Designing a minibinder against a DUF4258 domain-containing protein

The target was a DUF4258 domain-containing protein from the Parcubacteria group.

Target sequence: MIIFTNHALKRMRERKVSRAQVLETIKNPEIEIVEDGNIKLARRGFAGKSLEVAIENGGNKTIVITLYWL

Starting binder sequence: QHPQLSPAESEEVVRRLRELFDLVRARHAAGARGPEDRRLFERLARHYGRAQAYGVEDPAVAEAARAFVASLSPAEARRFERLVDVYVYRFENQ

Computed backbone of the complex, before any changes:
């Protein structure tokens, strides 16, 4: 189950990132980086740009914290 | 539940943030990029994220943050903004 924080939704509007792009990045990442705690960075390319999504995994939940174009 | 700060506590947070932004910016301008500078960078992001989570808003802090981010490489700026966003999330949820 994937949950979007209000902050993540704000960043998606500001940075013109679609829900589909975020979900695809989480489901089929090209690169995953494990950060401190339960934070992971998932990265995937879209038409010449790379999207990076910061998530927290907990049990059966994945929380989308923030995202940005590289 | 989001904690509330007294006016005195908010003023102290603002003062510490301005000092920390100035310190880190000065060290970066001097070329300091060692392990201590990385820790200071992360500490700044933590304090700024906490301030945002508590609803502490101040024009001087906002300007210091903009100036600091503008002084960073694109990669450093993205890392700083990511760290701040993660800390906002954590403080809002605890």
């Amino acid at each position: 189950m994937i949950i979007f924080t209000n902050h993540a939704l704000k960043r998606m509007r500001e940075r013109k990132v679609s829900r589909a792009q975020v979900l695809e990045t989480i489901k089929n990442p090209e690169i995953e980086i494990v950060e401190d705690g339960n934070i992971k960075l998932a990265r995937r390319g879209f038409a010449g740009k790379s999207l990076e999504v910061a998530i927290e995994n907990g049990g059966n939940k994945t929380i989308v914290i923030t995202l940005y174009w590289l | 539940q989001h904690p509330q700060l007294s006016p005195a506590e908010s003023e102290e947070v603002v003062r510490r943030l301005r000092e920390l932004f100035d310190l880190v910016r000065a060290r970066h301008a001097a070329g300091a990029r060692g392990p201590e500078d990385r820790r200071l960078f992360e500490r700044l992001a933590r304090h700024y994220g906490r301030a945002q989570a508590y609803g502490v808003e101040d024009p001087a802090v906002a300007e210091a943050a903009r100036a600091f981010v503008a002084s960073l490489s694109p990669a450093e700026a993205r890392r700083f903004e990511r760290l701040v966003d993660v800390y906002v999330y954590r403080f809002e949820n605890q």

Every structure and binding effect described here was computed, and none was measured.

1. The first variant made the swap Leu83Arg in the binder's fourth helix, where the leucine had no lasting contact with the target. With this swap introduced, binding was predicted to improve. The arginine formed salt bridges with the target's Glu35 and Asp36, probably because its long, positively charged side chain could reach an acidic patch that offered leucine little. This variant became the template, the design on which further swaps were made.

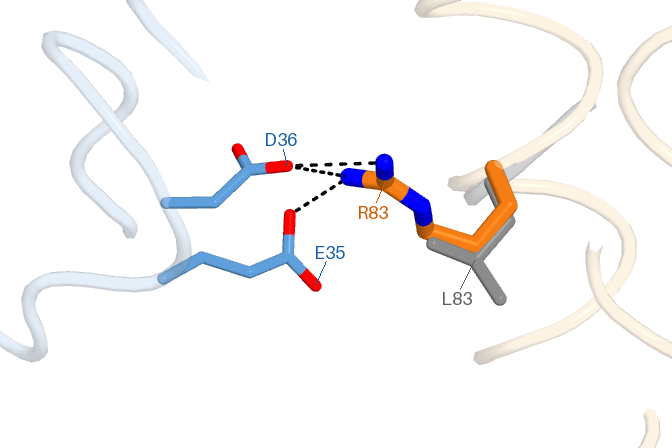
Leu83Arg beside the target's Glu35 and Asp36, with the old side chain in gray, the new one in orange and target residues in blue. Throughout, dashed lines are the polar contacts of just the one model drawn; the text goes by what most predictions agree on, which may be fewer bonds.

2. Glu81Ser, in the same helix, replaced a glutamate that formed a salt bridge with the target's Arg15. Once it was made, the binder was expected to grip about as tightly as the template. Serine hydrogen-bonded to Arg15 instead, which suggests that a neutral polar partner could serve there too. The template kept Glu81.

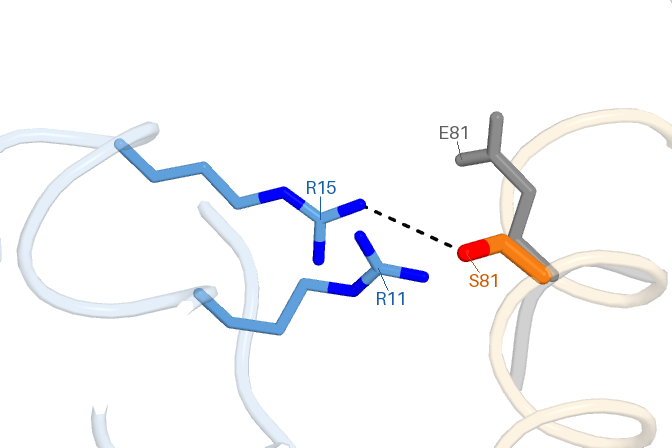
Glu81Ser with the target's Arg11 and Arg15.

3. Arg83Phe put an aromatic ring in place of the arginine paired with the target's Glu35 and Asp36. The computed verdict was that it destabilized binding. Phenylalanine found no stable partner, and the binder's neighboring Arg82 lost its hold on the target's Glu52 and Ala54. An uncharged ring was probably a poor match for the carboxylates, and Arg83 stayed.

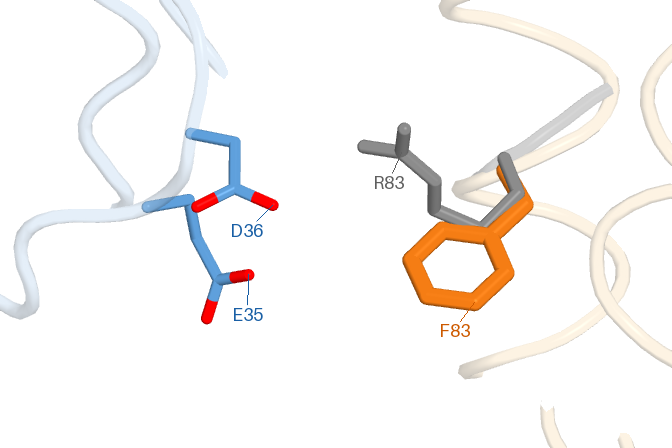
Arg83Phe with the target's Glu35 and Asp36.

4. Arg78Phe changed a fourth-helix arginine that lay against Tyr68 and Leu70 at the target's C-terminus. With phenylalanine introduced, binding was predicted to weaken. The ring rested against the same residues, so the contacts did not explain the loss. The swap was dropped.

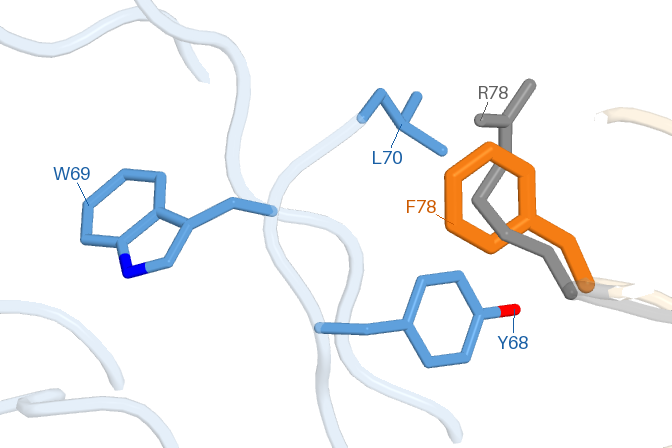
Arg78Phe with the target's Tyr68, Trp69 and Leu70.

5. This variant combined Val14Ile in the binder's first helix, Pro35Glu in its second, and Arg83Glu. Of the old residues, only Arg83 engaged the target, at Glu35 and Asp36. Once these swaps were made, the modelled grip was looser than the template's. None of the new residues held on to the target, and the binder's Arg82 lost a salt bridge to the target's Glu35. Placing a negative charge beside an acidic patch was the likeliest cause, though the other swaps may have contributed. None was kept.

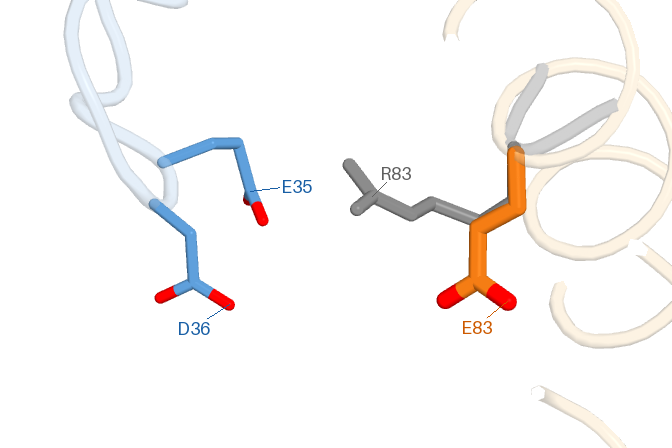
Arg83Glu with the target's Glu35 and Asp36.

6. Glu81Tyr, Arg82Ile and Arg83Val replaced consecutive charged residues of the binder. Glu81 had paired with the target's Arg15, and Arg83 with Glu35 and Asp36. Arg82 had formed salt bridges with Glu35 and Glu52, hydrogen-bonded to Tyr68, and lain against Glu35, Leu41, Ala54 and Tyr68. The combination was predicted to be strongly destabilizing for binding. The binder could not be placed reliably on the target, so no new contacts could be read. Removing so much charge pairing at once may have been responsible, but no single swap could be blamed, and the template stood.

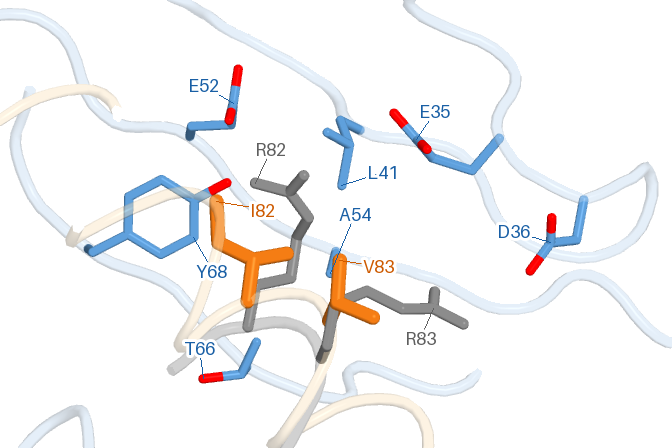
Arg82Ile and Arg83Val with target residues including Glu35, Asp36, Leu41, Glu52 and Tyr68.

7. Asp85Thr altered a fourth-helix aspartate that nestled against and hydrogen-bonded to the target's His7 and Thr66, and formed a salt bridge with Arg11. With threonine introduced, predicted binding stayed about the same. The new residue touched His7 and Ile65, while the binder's Glu81 took over the bonds to Arg11 and Thr66. That substitution of one acid for another may have cushioned the change, even though the binder's Arg82 left Tyr68 and its Arg83 lost the acidic patch. Asp85 was retained.

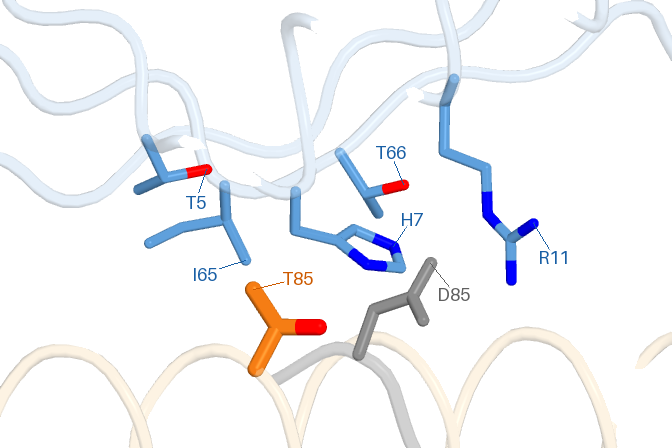
Asp85Thr with the target's Thr5, His7, Arg11, Ile65 and Thr66.

8. Arg90Leu, near the binder's C-terminus, replaced an arginine that only grazed the target's Ile39 and Glu56. Once it was made, the expected grip was about as tight as the template's. Leucine just brushed Glu56. The binder's Arg78 lost contact with Tyr68, and its Arg82 with Glu52 and Ala54, at no evident cost. Position 90 seemed to contribute little here, and the template was unchanged.

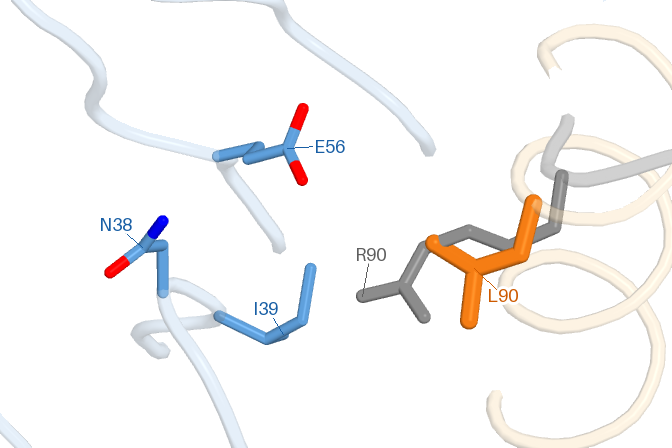
Arg90Leu with the target's Asn38, Ile39 and Glu56.

9. Val86Ile added a carbon to a fourth-helix side chain that, in this template, made only glancing contact with the target's Ile65. The computed verdict was a large stabilization of binding. Isoleucine settled against the target's Glu35 and Ile39, although the binder's Arg82 lost touch with Ala54. The extra carbon probably filled space that valine had left open, burying more nonpolar surface while keeping a similar branched shape. This variant became the template.

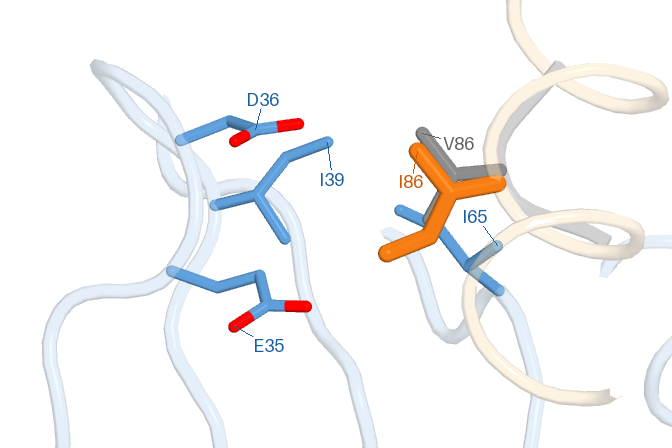
Val86Ile with the target's Glu35, Asp36, Ile39 and Ile65.

10. Arg90Lys changed an arginine that now leaned on the target's Ile39 and formed a salt bridge with Glu56. With lysine introduced, binding was predicted to stay about level. Lysine lay against the target's Asp36 and paired with its charge, exchanging one acidic partner for another. Together with the leucine result, this suggested a tolerant position. Arg90 remained.

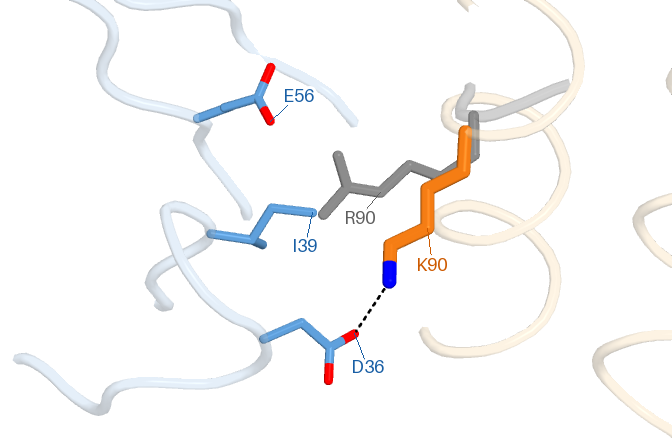
Arg90Lys with the target's Asp36, Ile39 and Glu56.

11. Arg83Gln offered a neutral amide in place of the arginine bridging to the target's Glu35 and Asp36. Once it was made, the binder was predicted to grip far more loosely than the template. Glutamine made no persistent contact with the target. Polarity alone was apparently insufficient without arginine's charge and reach, and the swap was discarded.

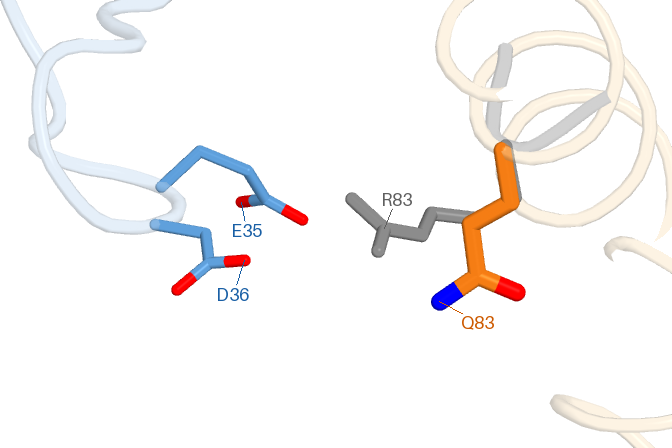
Arg83Gln with the target's Glu35 and Asp36.

12. Arg78Lys kept the positive charge of a binder residue that, in this template, rested against the target's Leu70. It was computed to be destabilizing for binding. Lysine still touched Leu70 and added a hydrogen bond to the backbone of Trp69, so the contacts gave no reason for the decline. Arg78 stayed in the template.

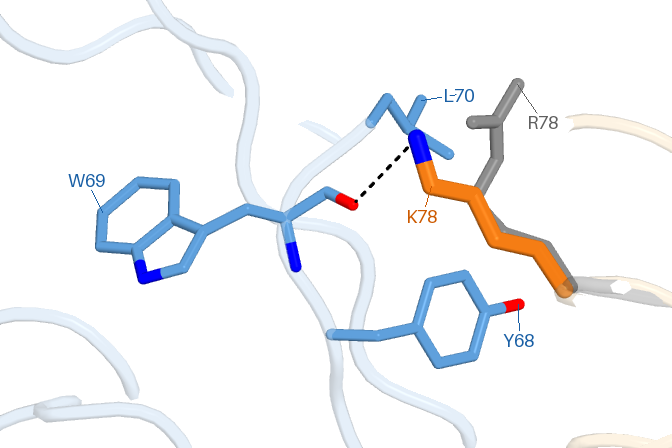
Arg78Lys with the target's Tyr68, Trp69 and Leu70.

13. Arg83His placed an imidazole ring where arginine had formed salt bridges with the target's Glu35 and Asp36. With histidine introduced, binding was expected to weaken. It hydrogen-bonded to Glu35 but did not engage Asp36. Being shorter and mostly uncharged at neutral pH, histidine probably replaced only part of what arginine supplied, and it was not adopted.

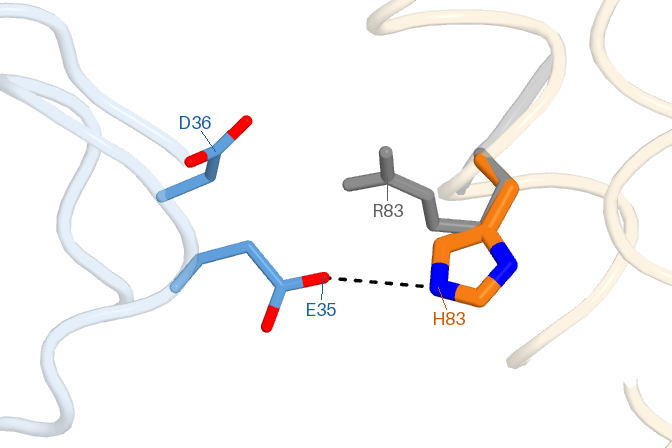
Arg83His with the target's Glu35 and Asp36.

14. Arg78Asn put a short, neutral side chain in place of the arginine lying against the target's Leu70. Once it was made, the modelled grip was about as tight as the template's. Asparagine touched the target's Tyr68 instead. Position 78 therefore did not seem to need a charge, though the contacts left it unclear why asparagine was tolerated when lysine and phenylalanine were not. The template kept arginine.

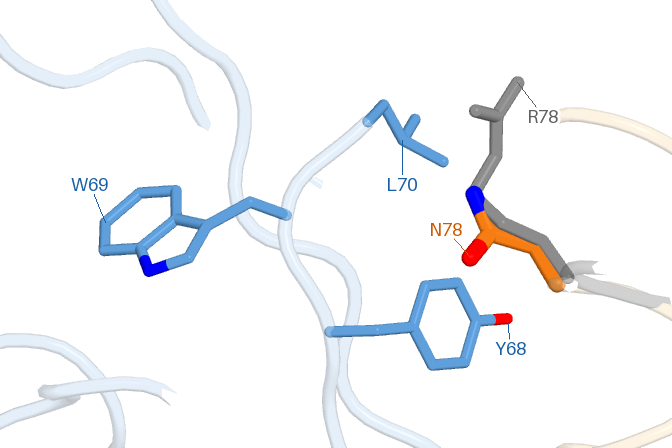
Arg78Asn with the target's Tyr68, Trp69 and Leu70.

15. This variant joined Ala8Glu in the binder's first helix with Arg82Met and Val88Ala in its fourth. Ala8 and Val88 had no regular target partners. Arg82 lay against the target's Glu35, Leu41 and Tyr68, with salt bridges to Glu35 and Glu52 and a hydrogen bond to Tyr68. The computed verdict was that the set stabilized binding. Methionine kept the packing without the polar bonds, while Glu8 and Ala88 stayed off the target. New salt bridges linked the binder's Arg79 to Glu35 and its Arg90 to Asp36. A flexible nonpolar chain may have suited Leu41 and Tyr68 while nearby arginines satisfied the acids, but no swap was tested alone, so the credit belonged to the set. All three entered the template.

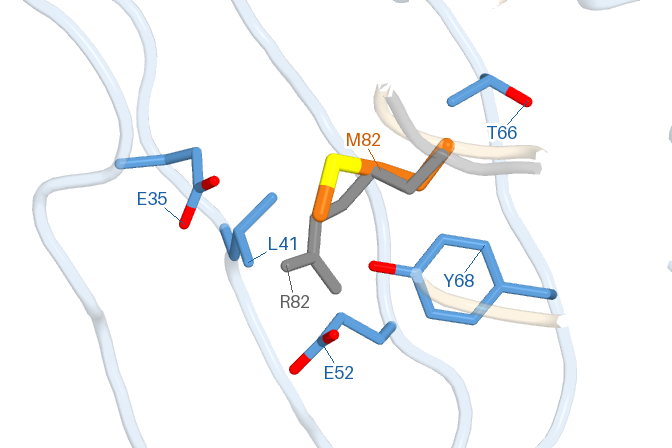
Arg82Met with the target's Glu35, Leu41, Glu52, Thr66 and Tyr68.

16. Arg78Lys, Arg83His and Asp85Glu were made together. In the template, Arg78 touched the target's Leu70, Arg83 paired with Glu35 and Asp36, and Asp85 engaged His7, Arg11 and Thr66. With these swaps introduced, binding was predicted to weaken greatly. Lys78 hydrogen-bonded to the Trp69 backbone but left Leu70, and His83 kept only a hydrogen bond to Glu35. Glu85 retained the aspartate's partners and reached Arg15, but no longer hydrogen-bonded to His7. The binder's Ile86 gained contact with Ala54, while its Met82 lost Glu35. The lysine and histidine swaps had each been unfavorable alone and probably added up here, leaving the effect of Asp85Glu unresolved. The set was dropped.

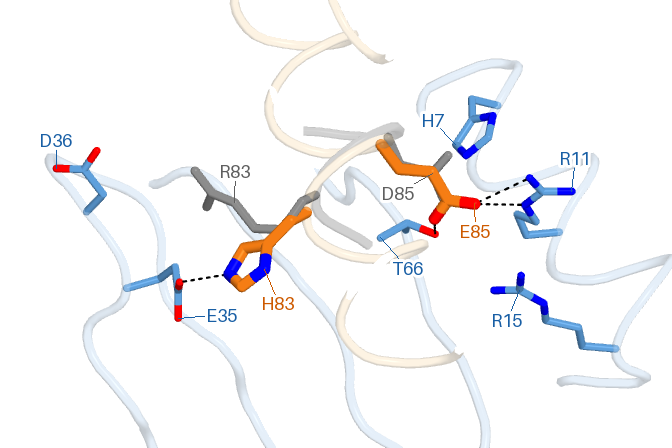
Asp85Glu and Arg83His with the target's His7, Arg11, Arg15, Glu35, Asp36 and Thr66.

17. Tyr89Met replaced a fourth-helix tyrosine that sat against the target's Thr5, Glu56, Ile63 and Ile65 and hydrogen-bonded to Glu56. Once it was made, the expected grip was much looser than the template's. Methionine touched only Ile65. The binder's Ile86 also met Ile65, while its Arg90 lost a hydrogen bond to the Asp36 backbone. The site probably needed tyrosine's broad ring, its hydroxyl or both, and a slender thioether supplied neither. Tyr89 stayed.

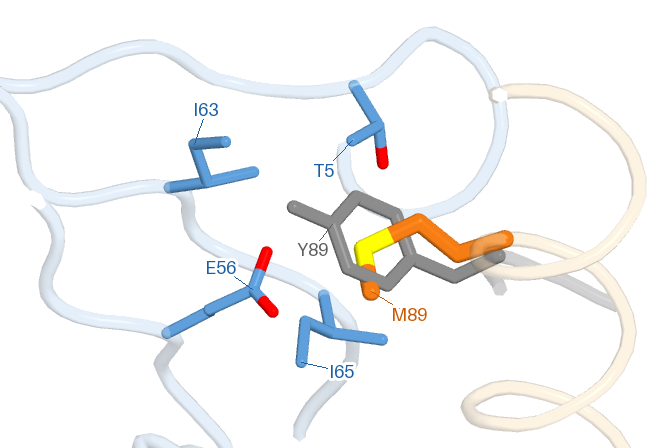
Tyr89Met with the target's Thr5, Glu56, Ile63 and Ile65.

18. Ala45Ile enlarged a residue in the binder's second helix that had no sustained contact with the target. The swap was computed to be neutral for binding. Isoleucine also stayed clear of the target, which probably accounted for the result. The binder's Arg83 lost its salt bridges to Glu35 and Asp36 in this model without a penalty, a caution against reading too much into one predicted structure. The template was unchanged.

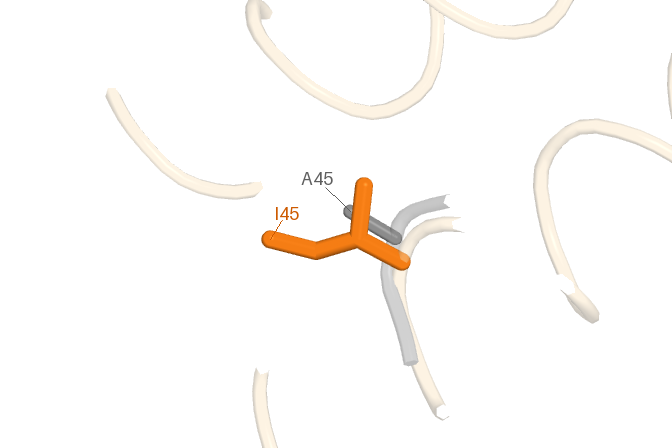
Ala45Ile, with no target residue near enough to be drawn.

The best design overall was variant 15, carrying Ala8Glu, Arg82Met, Leu83Arg, Val86Ile and Val88Ala. It was predicted to bind far better than the starting design, and its interface was modelled with confidence.

Final binder sequence: QHPQLSPEESEEVVRRLRELFDLVRARHAAGARGPEDRRLFERLARHYGRAQAYGVEDPAVAEAARAFVASLSPAEARRFEMRVDIYAYRFENQ

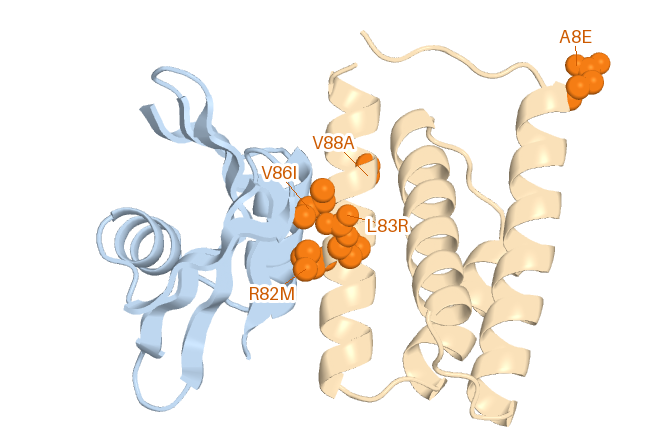
The whole final complex, with the target in pale blue, the binder in pale orange and the side chains that differ from the start as orange spheres.

The predictions favored an interface carried by the binder's fourth helix, with close packing on the target's strands and complementary charges alongside. The clearest preferences were for arginine at binder position 83, facing the target's Glu35 and Asp36; isoleucine over valine at 86, against Ile39; and tyrosine at 89, covering Thr5, Ile63 and Ile65 while hydrogen-bonding to Glu56. Methionine at 82 fitted against Leu41 and Tyr68, with the binder's Arg79 pairing with Glu35, although that arrangement was supported only as part of a combined change.

The binder's Glu81 and Asp85 complemented the target's Arg15 and Arg11, with Asp85 also bonding to His7 and Thr66, but serine at 81 or threonine at 85 was separately tolerated. Position 90 accepted arginine, lysine or leucine, and position 78 did best with arginine or asparagine. The predictions argued against neutral or acidic residues at 83, methionine in place of Tyr89, phenylalanine or lysine at 78, and stripping the charges from positions 81 to 83 all at once.